# Side-chain changes in a minibinder against NusB

## The starting design and how it sat

Our target was NusB, a transcription antitermination protein from Gammaproteobacteria that helps RNA polymerase read through the ribosomal RNA genes.

The target sequence: MAGRQGRHGARRLLLQALYQHQVAGHGADELLDQFCAQPQFAQVDGDYFRELLTEILASRQWLDERIAAGADRPLAQLDPVERAVLWIGIAELTRRSDVPARVAINEAIELAKEFGAQDSYRYVNAILDGVSGEAR

The starting binder, a 91-residue minibinder: DARELFEYLIELLFFLLRRAQRHMDPEAFKEREEQAKRFFREFLKRLSAADSPDEIRDAFERFERYIRVVFASEIDDALEELRRKRRRKRR

Computed backbone of the complex, before any changes:
């Protein structure tokens, strides 16, 4: 499913995949196999999921550097949900010209509210606002 | 209370594992089950080491978050099933 709803669903699956990457060490090929086989995958923008997952994992070190530049704590203490949401948001803000900055930030805030800790969305918003200003 | 929340989360985890098993490849499910056991053991370790109400709350929140993220699809399916049943009963 292409479009805004399809991309929203893809971001929710991306969060799950990136969480598994962090906690289980699964690589891109294994995550693609696992998540693309799920029935729910037919209801999301599958091309967007594949493209963004691959881009994020290929650029993970750079994305971590961008988070660290805005962070008030060491990356090792960052909640895996917050880190995954920030990876998605930064990648969209810096690598996806087809995603308006406002959309990338709003979607990241929604993911943080749904899956994160009570105040995760404030932290995510602060970092992504900083990145958005630099990326223009 | 803490005991009630603990029992609830364990029951929820078993419920969600059963739902995942219905749809997952057996090898993928075995990996999911082993992962859930590891996170449950980490949860118990954090509870055992906790010295304050905040640390206890943090331990519960971390385990609950694991469940919400990893079993998001199973949770969504279960909630949609309940919504359909409620609509039928009202009619």
């Amino acid at each position: 499913m292409a479009g805004r709803q399809g991309r929203h669903g893809a971001r929710r699956l991306l969060l799950q995949a990136l969480y598994q990457h962090q906690v289980a060490g699964h690589g891109a090929d294994e995550l693609l196999d696992q998540f693309c086989a799920q029935p729910q995958f037919a209801q999301v923008d599958g091309d967007y999921f594949r493209e963004l997952l691959t881009e994020i994992l290929a650029s993970r070190q750079w994305l971590d550097e961008r988070i660290a530049a805005g962070a008030d704590r060491p990356l090792a203490q960052l909640d895996p949900v917050e880190r995954a949401v920030l990876w998605i948001g930064i990648a969209e803000l810096t690598r996806r010209s087809d995603v308006p900055a406002r959309v990338a930030i709003n979607e990241a805030i929604e993911l943080a509210k749904e899956f994160g800790a009570q105040d995760s969305y404030r932290y995510v918003n602060a970092i992504l606002d900083g990145v958005s200003g630099e990326a223009r | 209370d803490a005991r009630e929340l603990f029992e609830y989360l364990i029951e929820l985890l078993f419920f969600l594992l059963r739902r995942a098993q219905r749809h997952m490849d057996p090898e993928a499910f075995k990996e999911r089950e082993e992962q859930a056991k590891r996170f449950f053991r980490e949860f118990l370790k954090r509870l055992s080491a906790a010295d304050s109400p905040d640390e206890i709350r943090d331990a519960f929140e971390r385990f609950e978050r694991y469940i919400r993220v990893v079993f998001a699809s199973e949770i969504d399916d279960a909630l949609e099933e309940l919504r359909r049943k409620r609509r039928r009963k009202r009619r």

Everything here is computed: the structures are models, and the binding changes are a model's forecasts that nobody has measured.

The binder used mainly its second and third helices. On helix 3, the binder's R65 formed a salt bridge with the target's D79, R68 held the backbone of E114 and F115, and Y66, V69 and V70 lay against the target's Y19. Further along, D76 paired with the target's R12, while S73 and D77 met its Q40. On helix 2, Q35 hydrogen-bonded to the target's Q20 and F39 rested on V23. One awkward spot was E31, which sat near the target's E30, acid beside acid.

Each mutant below was compared with the template, meaning the best design so far.

## Y66G and A72R

The first mutant carried two changes on helix 3: Y to G at position 66 and A to R at position 72. In the template, Y66 lay against the target's Y19, and A72 sat against Q16 and F115. What this pair produced, where the target is concerned, was much weaker predicted binding, so the template stayed. The model found no placement it could trust, leaving no new contacts to read. One likely factor is that glycine has no side chain to offer Y19.

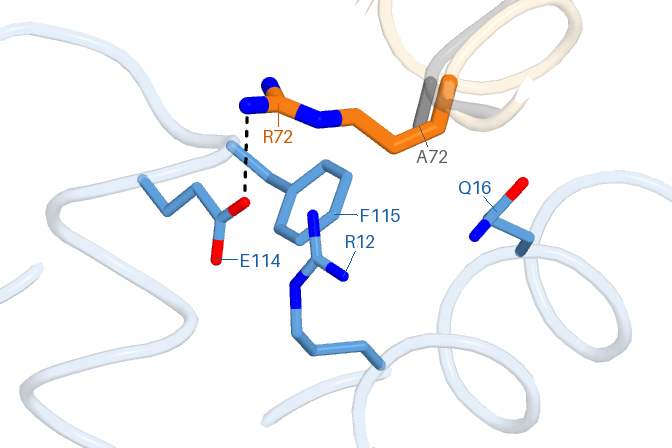
A72R in close-up, with the old side chain gray, the new one orange, and the target's R12, Q16, E114 and F115 blue. The close-ups each come from a single predicted structure, whose polar contacts are dashed; the text follows the consensus of the predictions, so the two can differ.

## R38I and V70N

Next came R to I at position 38, on helix 2, and V to N at position 70, on helix 3. The binder's R38 had only grazed the target's V23, while V70 rested against Y19. With both changes in place, predicted binding to the target was far weaker than for the template, which was kept. Again the model settled on no reliable arrangement. Asparagine is polar where valine had offered Y19 a greasy surface, which may have hurt, though the two changes can't be separated.

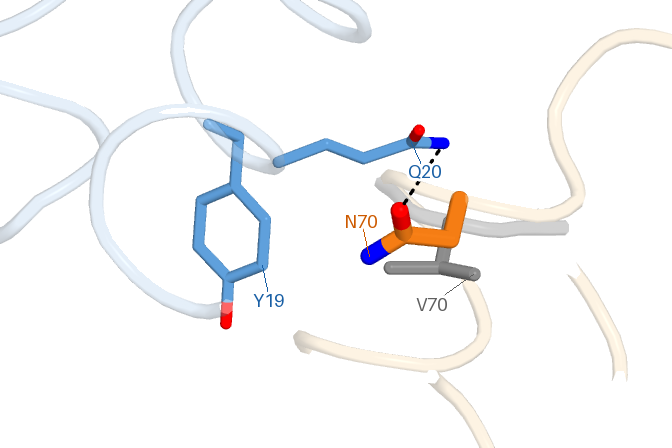
V70N in close-up, with the target's Y19 and Q20.

## Q35L and R65L

Here two polar residues became leucine, at position 35 on helix 2 and position 65 on helix 3. Q35 had hydrogen-bonded to the target's Q20. R65 had paired with D79 and also lay against V81, F115, G116 and A117. Following Q to L and R to L, predicted binding to the target was sharply reduced, and the template stood. No dependable pose emerged. Leucine carries no charge, so it could not have replaced the salt bridge to D79, and that is a plausible part of the loss.

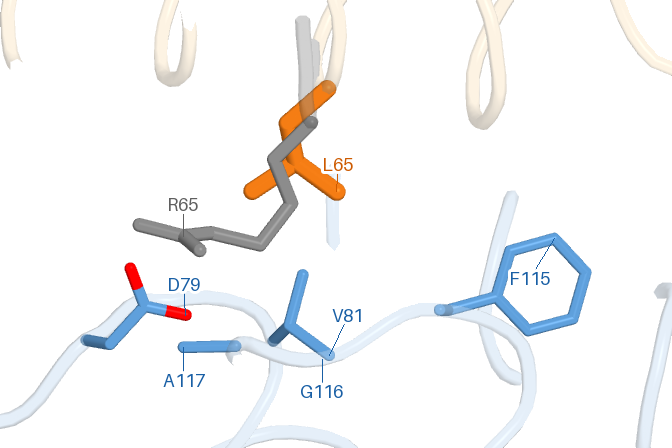
R65L in close-up, with the target's D79, V81, F115, G116 and A117.

## Q35V and Y66H

Two positions came up again, with different residues: Q to V at position 35 and Y to H at position 66. Q35 still had its hydrogen bond to the target's Q20, and Y66 its contact with Y19. Following these changes, the binder was expected to hold the target more tightly, and this mutant became the new template.

V35 now lay against the target's Y19, Q20 and V23. H66 kept touching Y19 and added hydrogen bonds to Y19 and D79. Nearby, the binder's M24 and A28 came to rest on Q34 and E31 hydrogen-bonded to it, while F39 let go of V23. A likely reading is that valine suits the greasy side of Y19 and V23, while histidine can both stack and hydrogen-bond. The two arrived together, so neither gets sole credit.

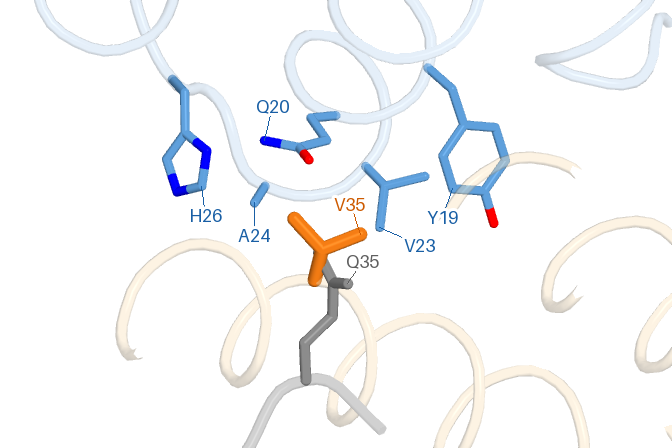
Q35V in close-up, with the target's Y19, Q20, V23, A24 and H26.

## M24S and V69F

This mutant had M to S at position 24, in a loop, and V to F at position 69, on helix 3. M24 had rested on the target's Q34, and V69 sat among Y19, V81 and F115. Following the two changes, this binder was predicted to bind the target far more weakly, so the template was unchanged. The model gave no trustworthy pose. Phenylalanine is much larger than valine, and crowding is a reasonable suspicion, but no contacts were available to confirm it.

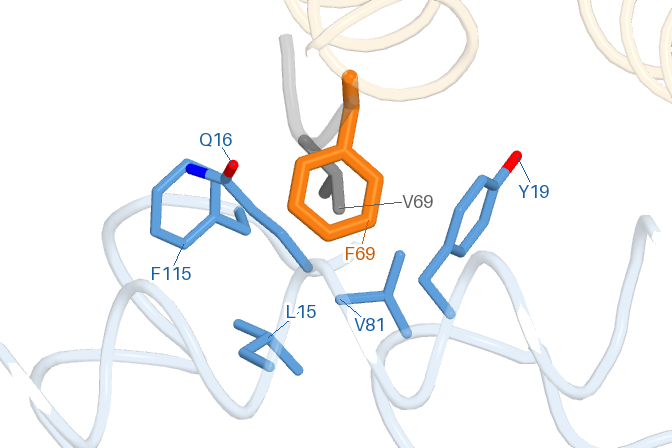
V69F in close-up, with the target's L15, Q16, Y19, V81 and F115.

## R68V and V70Y

Both changes fell on helix 3: R to V at position 68 and V to Y at position 70. R68 had hydrogen-bonded to the backbone of the target's E114, and V70 lay against Y19. What the pair produced, where the target is concerned, was much weaker binding by prediction, and the template was retained.

V68 rested on F115. Y70 touched Y19, Q20 and V23, and its backbone hydrogen-bonded to Q16. Around them, the binder's M24, A28 and E31 all lost Q34. Valine's side chain cannot hydrogen-bond, so losing the hold on E114 may have mattered. The extra contacts at position 70 clearly don't explain the drop.

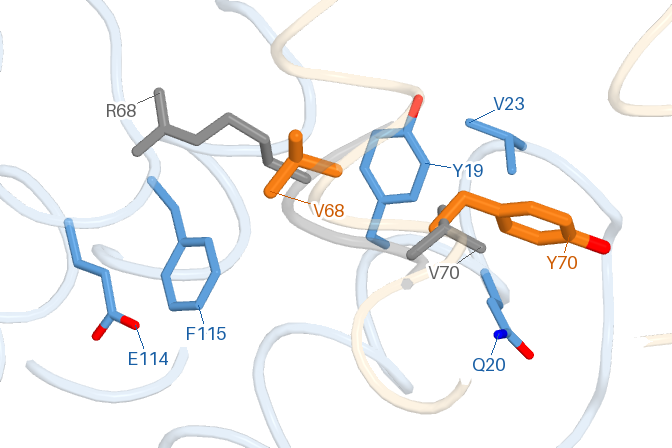
V70Y and R68V in close-up, with the target's Y19, Q20, V23, E114 and F115.

## R38A and S73K

Now R became A at position 38, and S became K at position 73. R38 had been lying against the target's V23 and A24, and S73 against Q40. With these changes in place, binding to the target was predicted to be weaker than for the template, which carried on.

A38 kept V23 but lost A24, while K73 still rested on Q40. The binder's M24 and A28 also came away from Q34. Alanine is much shorter than arginine, so reduced reach at position 38 is one modest explanation.

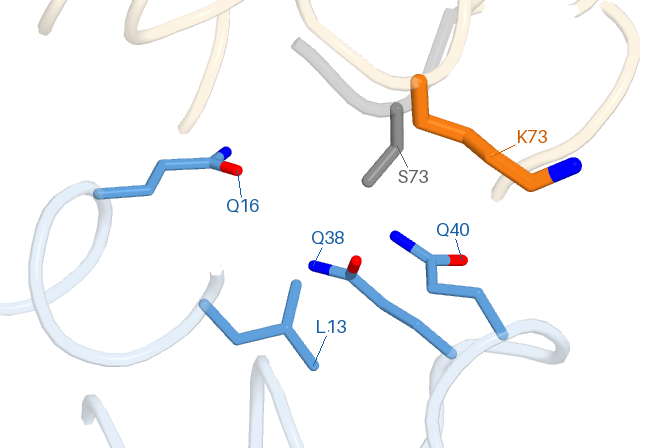
S73K in close-up, with the target's L13, Q16, Q38 and Q40.

## R62G and R68Q

Two arginines on helix 3 were replaced, by G at position 62 and by Q at position 68. R62 had formed a salt bridge with the target's D79, and R68 held the backbone of E114. Following these changes, predicted binding to the target was reduced, and the template remained.

G62 had no lasting contact with the target, and Q68 only brushed F115. Glycine has neither charge nor side chain, so the salt bridge was bound to go, and its loss probably contributed.

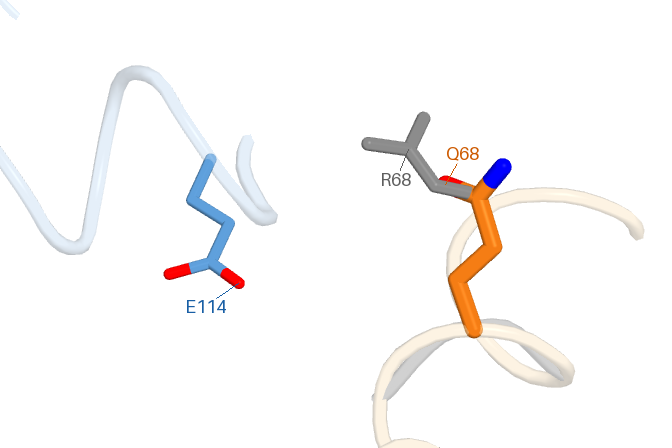
R68Q in close-up, with the target's E114.

## F39M and R65H

The next changes were F to M at position 39 and R to H at position 65. F39 had rested on the target's Y19. R65 had its salt bridge with D79 and lay against G116 and A117. Following them, this binder was expected to hold the target about as tightly as the template, which was kept.

M39 made only slight contact with Y19 and V23. H65 hydrogen-bonded to D79 and touched V81, F115, G116 and A117. Perhaps keeping a polar link to the acidic D79 helped to offset the weaker contact at position 39.

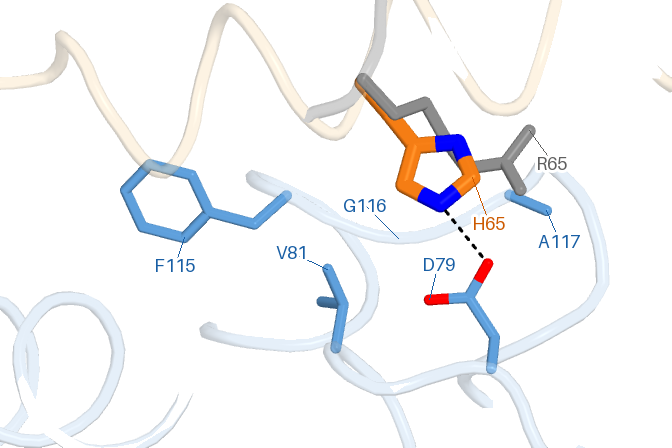
R65H in close-up, with the target's D79, V81, F115, G116 and A117.

## H66Y and V70S

Position 66 went back from H to Y, this time alongside V to S at position 70. The template's H66 had hydrogen-bonded to the target's Y19 and D79, and V70 lay against Y19. Following the two changes, this binder was predicted to bind the target much more weakly, so the template held its place.

Y66 and S70 now barely met Y19, and the link from position 66 to D79 was gone. Serine is small and polar, a poor partner for an aromatic ring, so the pair probably loosened the grip on Y19 together.

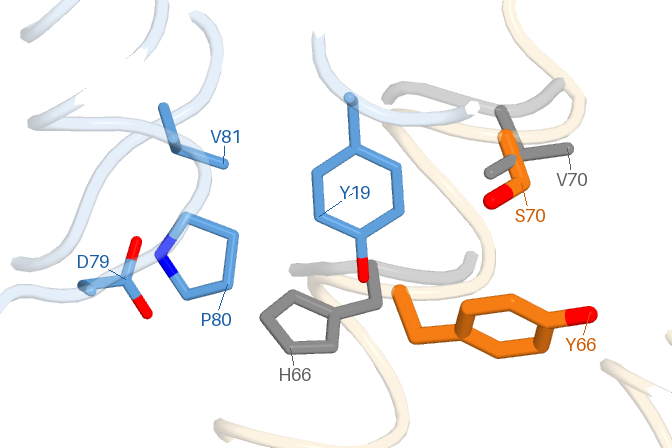
H66Y and V70S in close-up, with the target's Y19, D79, P80 and V81.

## F39Y and S73A

This mutant had F to Y at position 39 and S to A at position 73. F39 had rested on the target's Y19, and S73 on Q40. What the changes produced, where the target is concerned, was predicted to be far weaker binding, and the template stayed.

Y39 touched both Y19 and V23, and A73 still sat on Q40. The binder's M24, A28 and E31 lost their contacts with Q34, but E31 gained a hydrogen bond to H26. These contacts don't account for so large a drop.

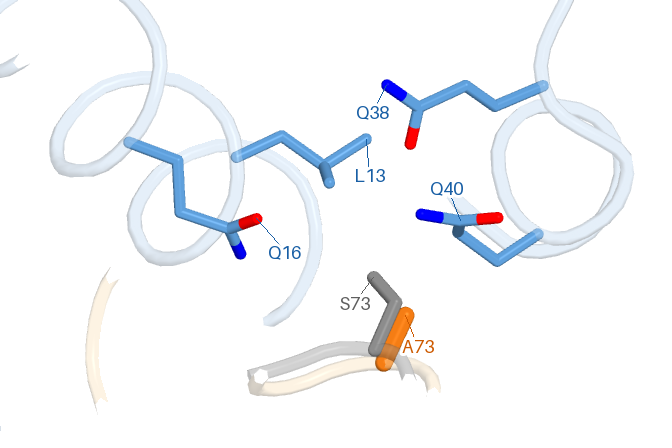
S73A in close-up, with the target's L13, Q16, Q38 and Q40.

## H23M and R65M

Methionine came in twice, for H at position 23 on helix 1 and for R at position 65. H23 had sat against the target's P39, and R65 had its salt bridge with D79 and its contacts with G116 and A117. With both in place, predicted binding to the target was weaker than for the template, which went forward.

M23 lost P39 altogether. M65 lay against D79, V81, G116 and A117, but methionine is uncharged, so the salt bridge was lost. That is a likely part of the cost.

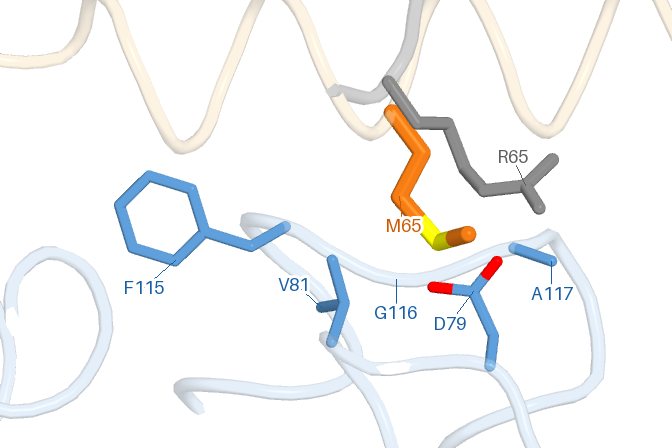
R65M in close-up, with the target's D79, V81, F115, G116 and A117.

## R65H and S73Y

R to H at position 65 returned, now with S to Y at position 73. The old contacts were R65 with the target's D79, G116 and A117, and S73 with Q40. Following these changes, predicted binding to the target was reduced, and the template was kept.

H65 now hydrogen-bonded to the backbone of G116, not to D79. Y73 covered P39 as well as Q40. Losing the link to the acidic D79 may explain the drop, since the earlier mutant with H65 had kept one.

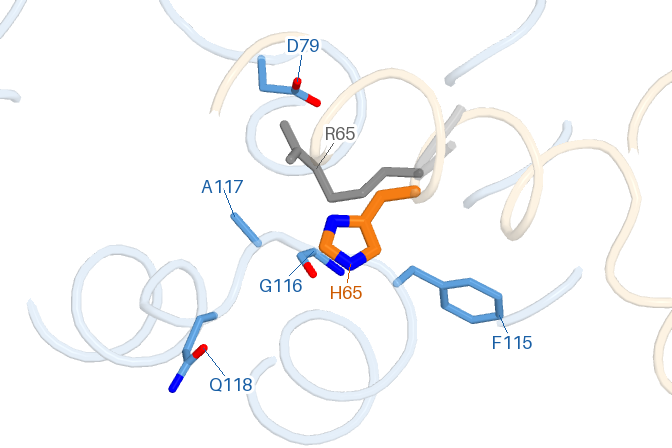
R65H in close-up, with the target's D79, F115, G116, A117 and Q118.

## V35I and H66D

Here V became I at position 35 and H became D at position 66. V35 had lain against the target's Y19, Q20 and V23, and H66 had bonded to Y19 and D79. Following the changes, this binder was expected to hold the target far less tightly, so the template was unchanged.

I35 touched Q20 and A24 instead. D66 kept a hydrogen bond to Y19 but lost D79, and the binder's R62 lost its salt bridge there too. Aspartate and D79 are both acidic, so repulsion is a fair guess.

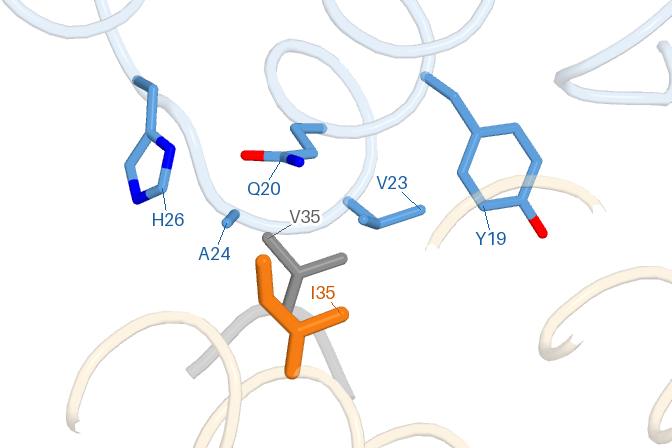
V35I in close-up, with the target's Y19, Q20, V23, A24 and H26.

## A28D and F39I

Both changes were on helix 2: A to D at position 28 and F to I at position 39. A28 had rested on the target's Q34, and F39 on Y19. Following them, this binder was predicted to bind the target more strongly, and it became the new template.

D28 still sat on Q34, and I39 still sat on Y19. With the contact partners unchanged, the contacts say little about the gain. Aspartate should at least be comfortable beside a polar glutamine.

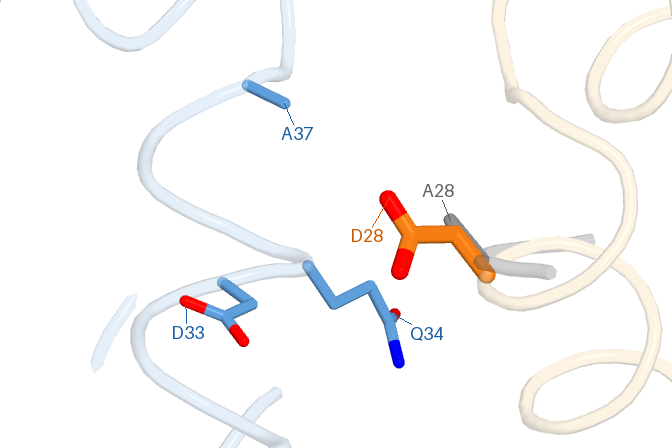
A28D in close-up, with the target's D33, Q34 and A37.

## A72W and S73Q

Neighbors on helix 3 changed together, A to W at position 72 and S to Q at position 73. A72 had sat against the target's Q16 and F115. S73 had rested on Q40, with its backbone hydrogen-bonded there. What the pair produced, where the target is concerned, was essentially unaltered predicted binding, and the template stayed.

W72 reached R12, L13 and F115 and hydrogen-bonded to Q16. Q73 kept touching Q40 without the backbone bond, and the binder's D76 lost its salt bridge with R12. Tryptophan's broad surface may simply have offset those losses.

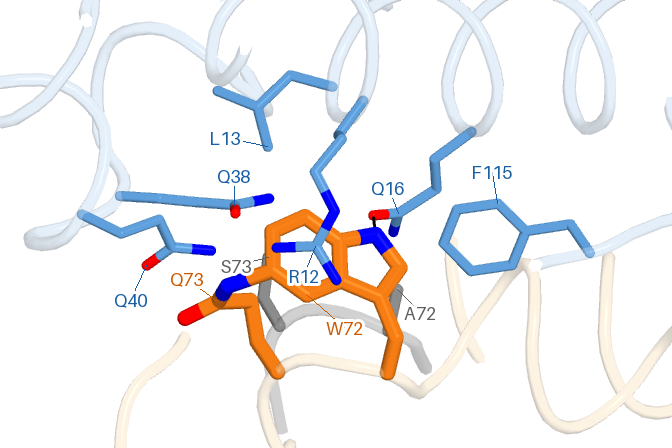
A72W and S73Q in close-up, with the target's R12, L13, Q16, Q38, Q40 and F115.

## I10M and A72I

The last mutant had I to M at position 10, on helix 1, and A to I at position 72. I10 had no lasting contact with the target, while A72 sat against Q16 and F115. With the changes in place, predicted binding to the target was about the same as for the template, which therefore remained.

M10 touched nothing steadily either. I72 added R12 to its old partners, while D76 again lost its salt bridge with R12. Isoleucine's extra greasy surface may have balanced that loss.

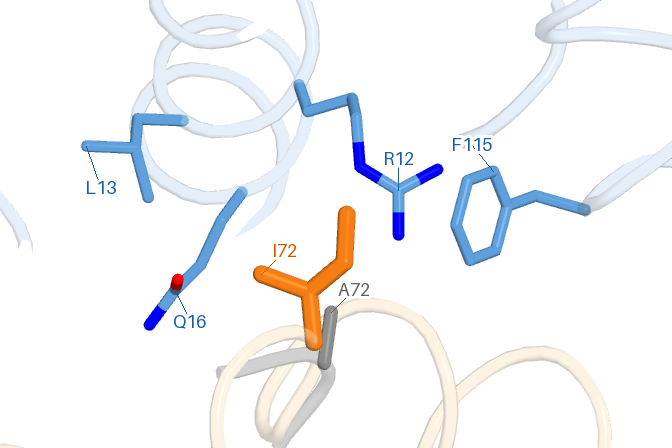
A72I in close-up, with the target's R12, L13, Q16 and F115.

## The final design

The best design overall was the template set by A28D and F39I, which also carried Q35V and Y66H. It was predicted to bind far more strongly than the starting binder, with a confidently modelled interface.

The final sequence: DARELFEYLIELLFFLLRRAQRHMDPEDFKEREEVAKRIFREFLKRLSAADSPDEIRDAFERFERHIRVVFASEIDDALEELRRKRRRKRR

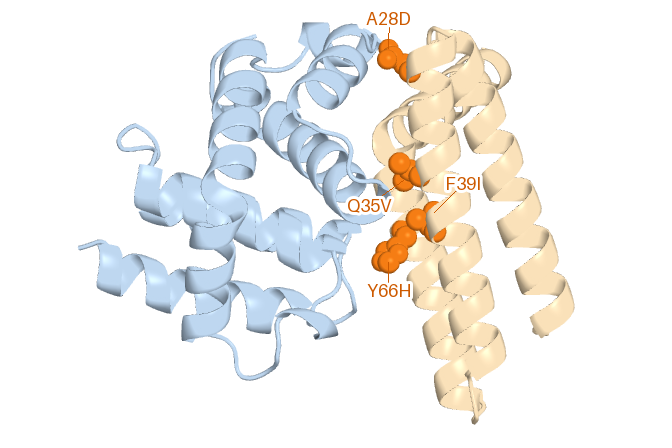
The whole final complex, with the target pale blue, the binder pale orange, and the side chains that differ from the start shown as orange spheres.

## What this target wants from a binder

The predictions favor a helix whose greasy residues face the target's Y19 while its positive charges reach D79. Position 70 is the clearest case for valine: asparagine, tyrosine and serine all came with large predicted losses, though always beside a second change. Valine also looks the safer choice at position 69, where phenylalanine fared badly in company. At position 35, valine did better than glutamine as part of a pair, while leucine and isoleucine appeared only in poor pairs.

Around D79, keep arginine at positions 62 and 65. Leucine or methionine at 65 came with losses, and histidine held level only in the mutant where it still bonded to D79. At position 66, histidine is favored, and an acid there is best avoided. Arginine at position 68 also looks worth keeping, since both replacements accompanied weaker predictions.

The edges are less clear. Position 39 accepted isoleucine in a better pair, and position 28 accepted aspartate beside Q34. Position 72 tolerated tryptophan and isoleucine without gain, but arginine there came with a large loss. At position 73, serine is the cautious choice: lysine, tyrosine and alanine all sat in weaker mutants, and glutamine merely held level. Because every mutant carried two changes, these are leanings to test one at a time, and then at the bench.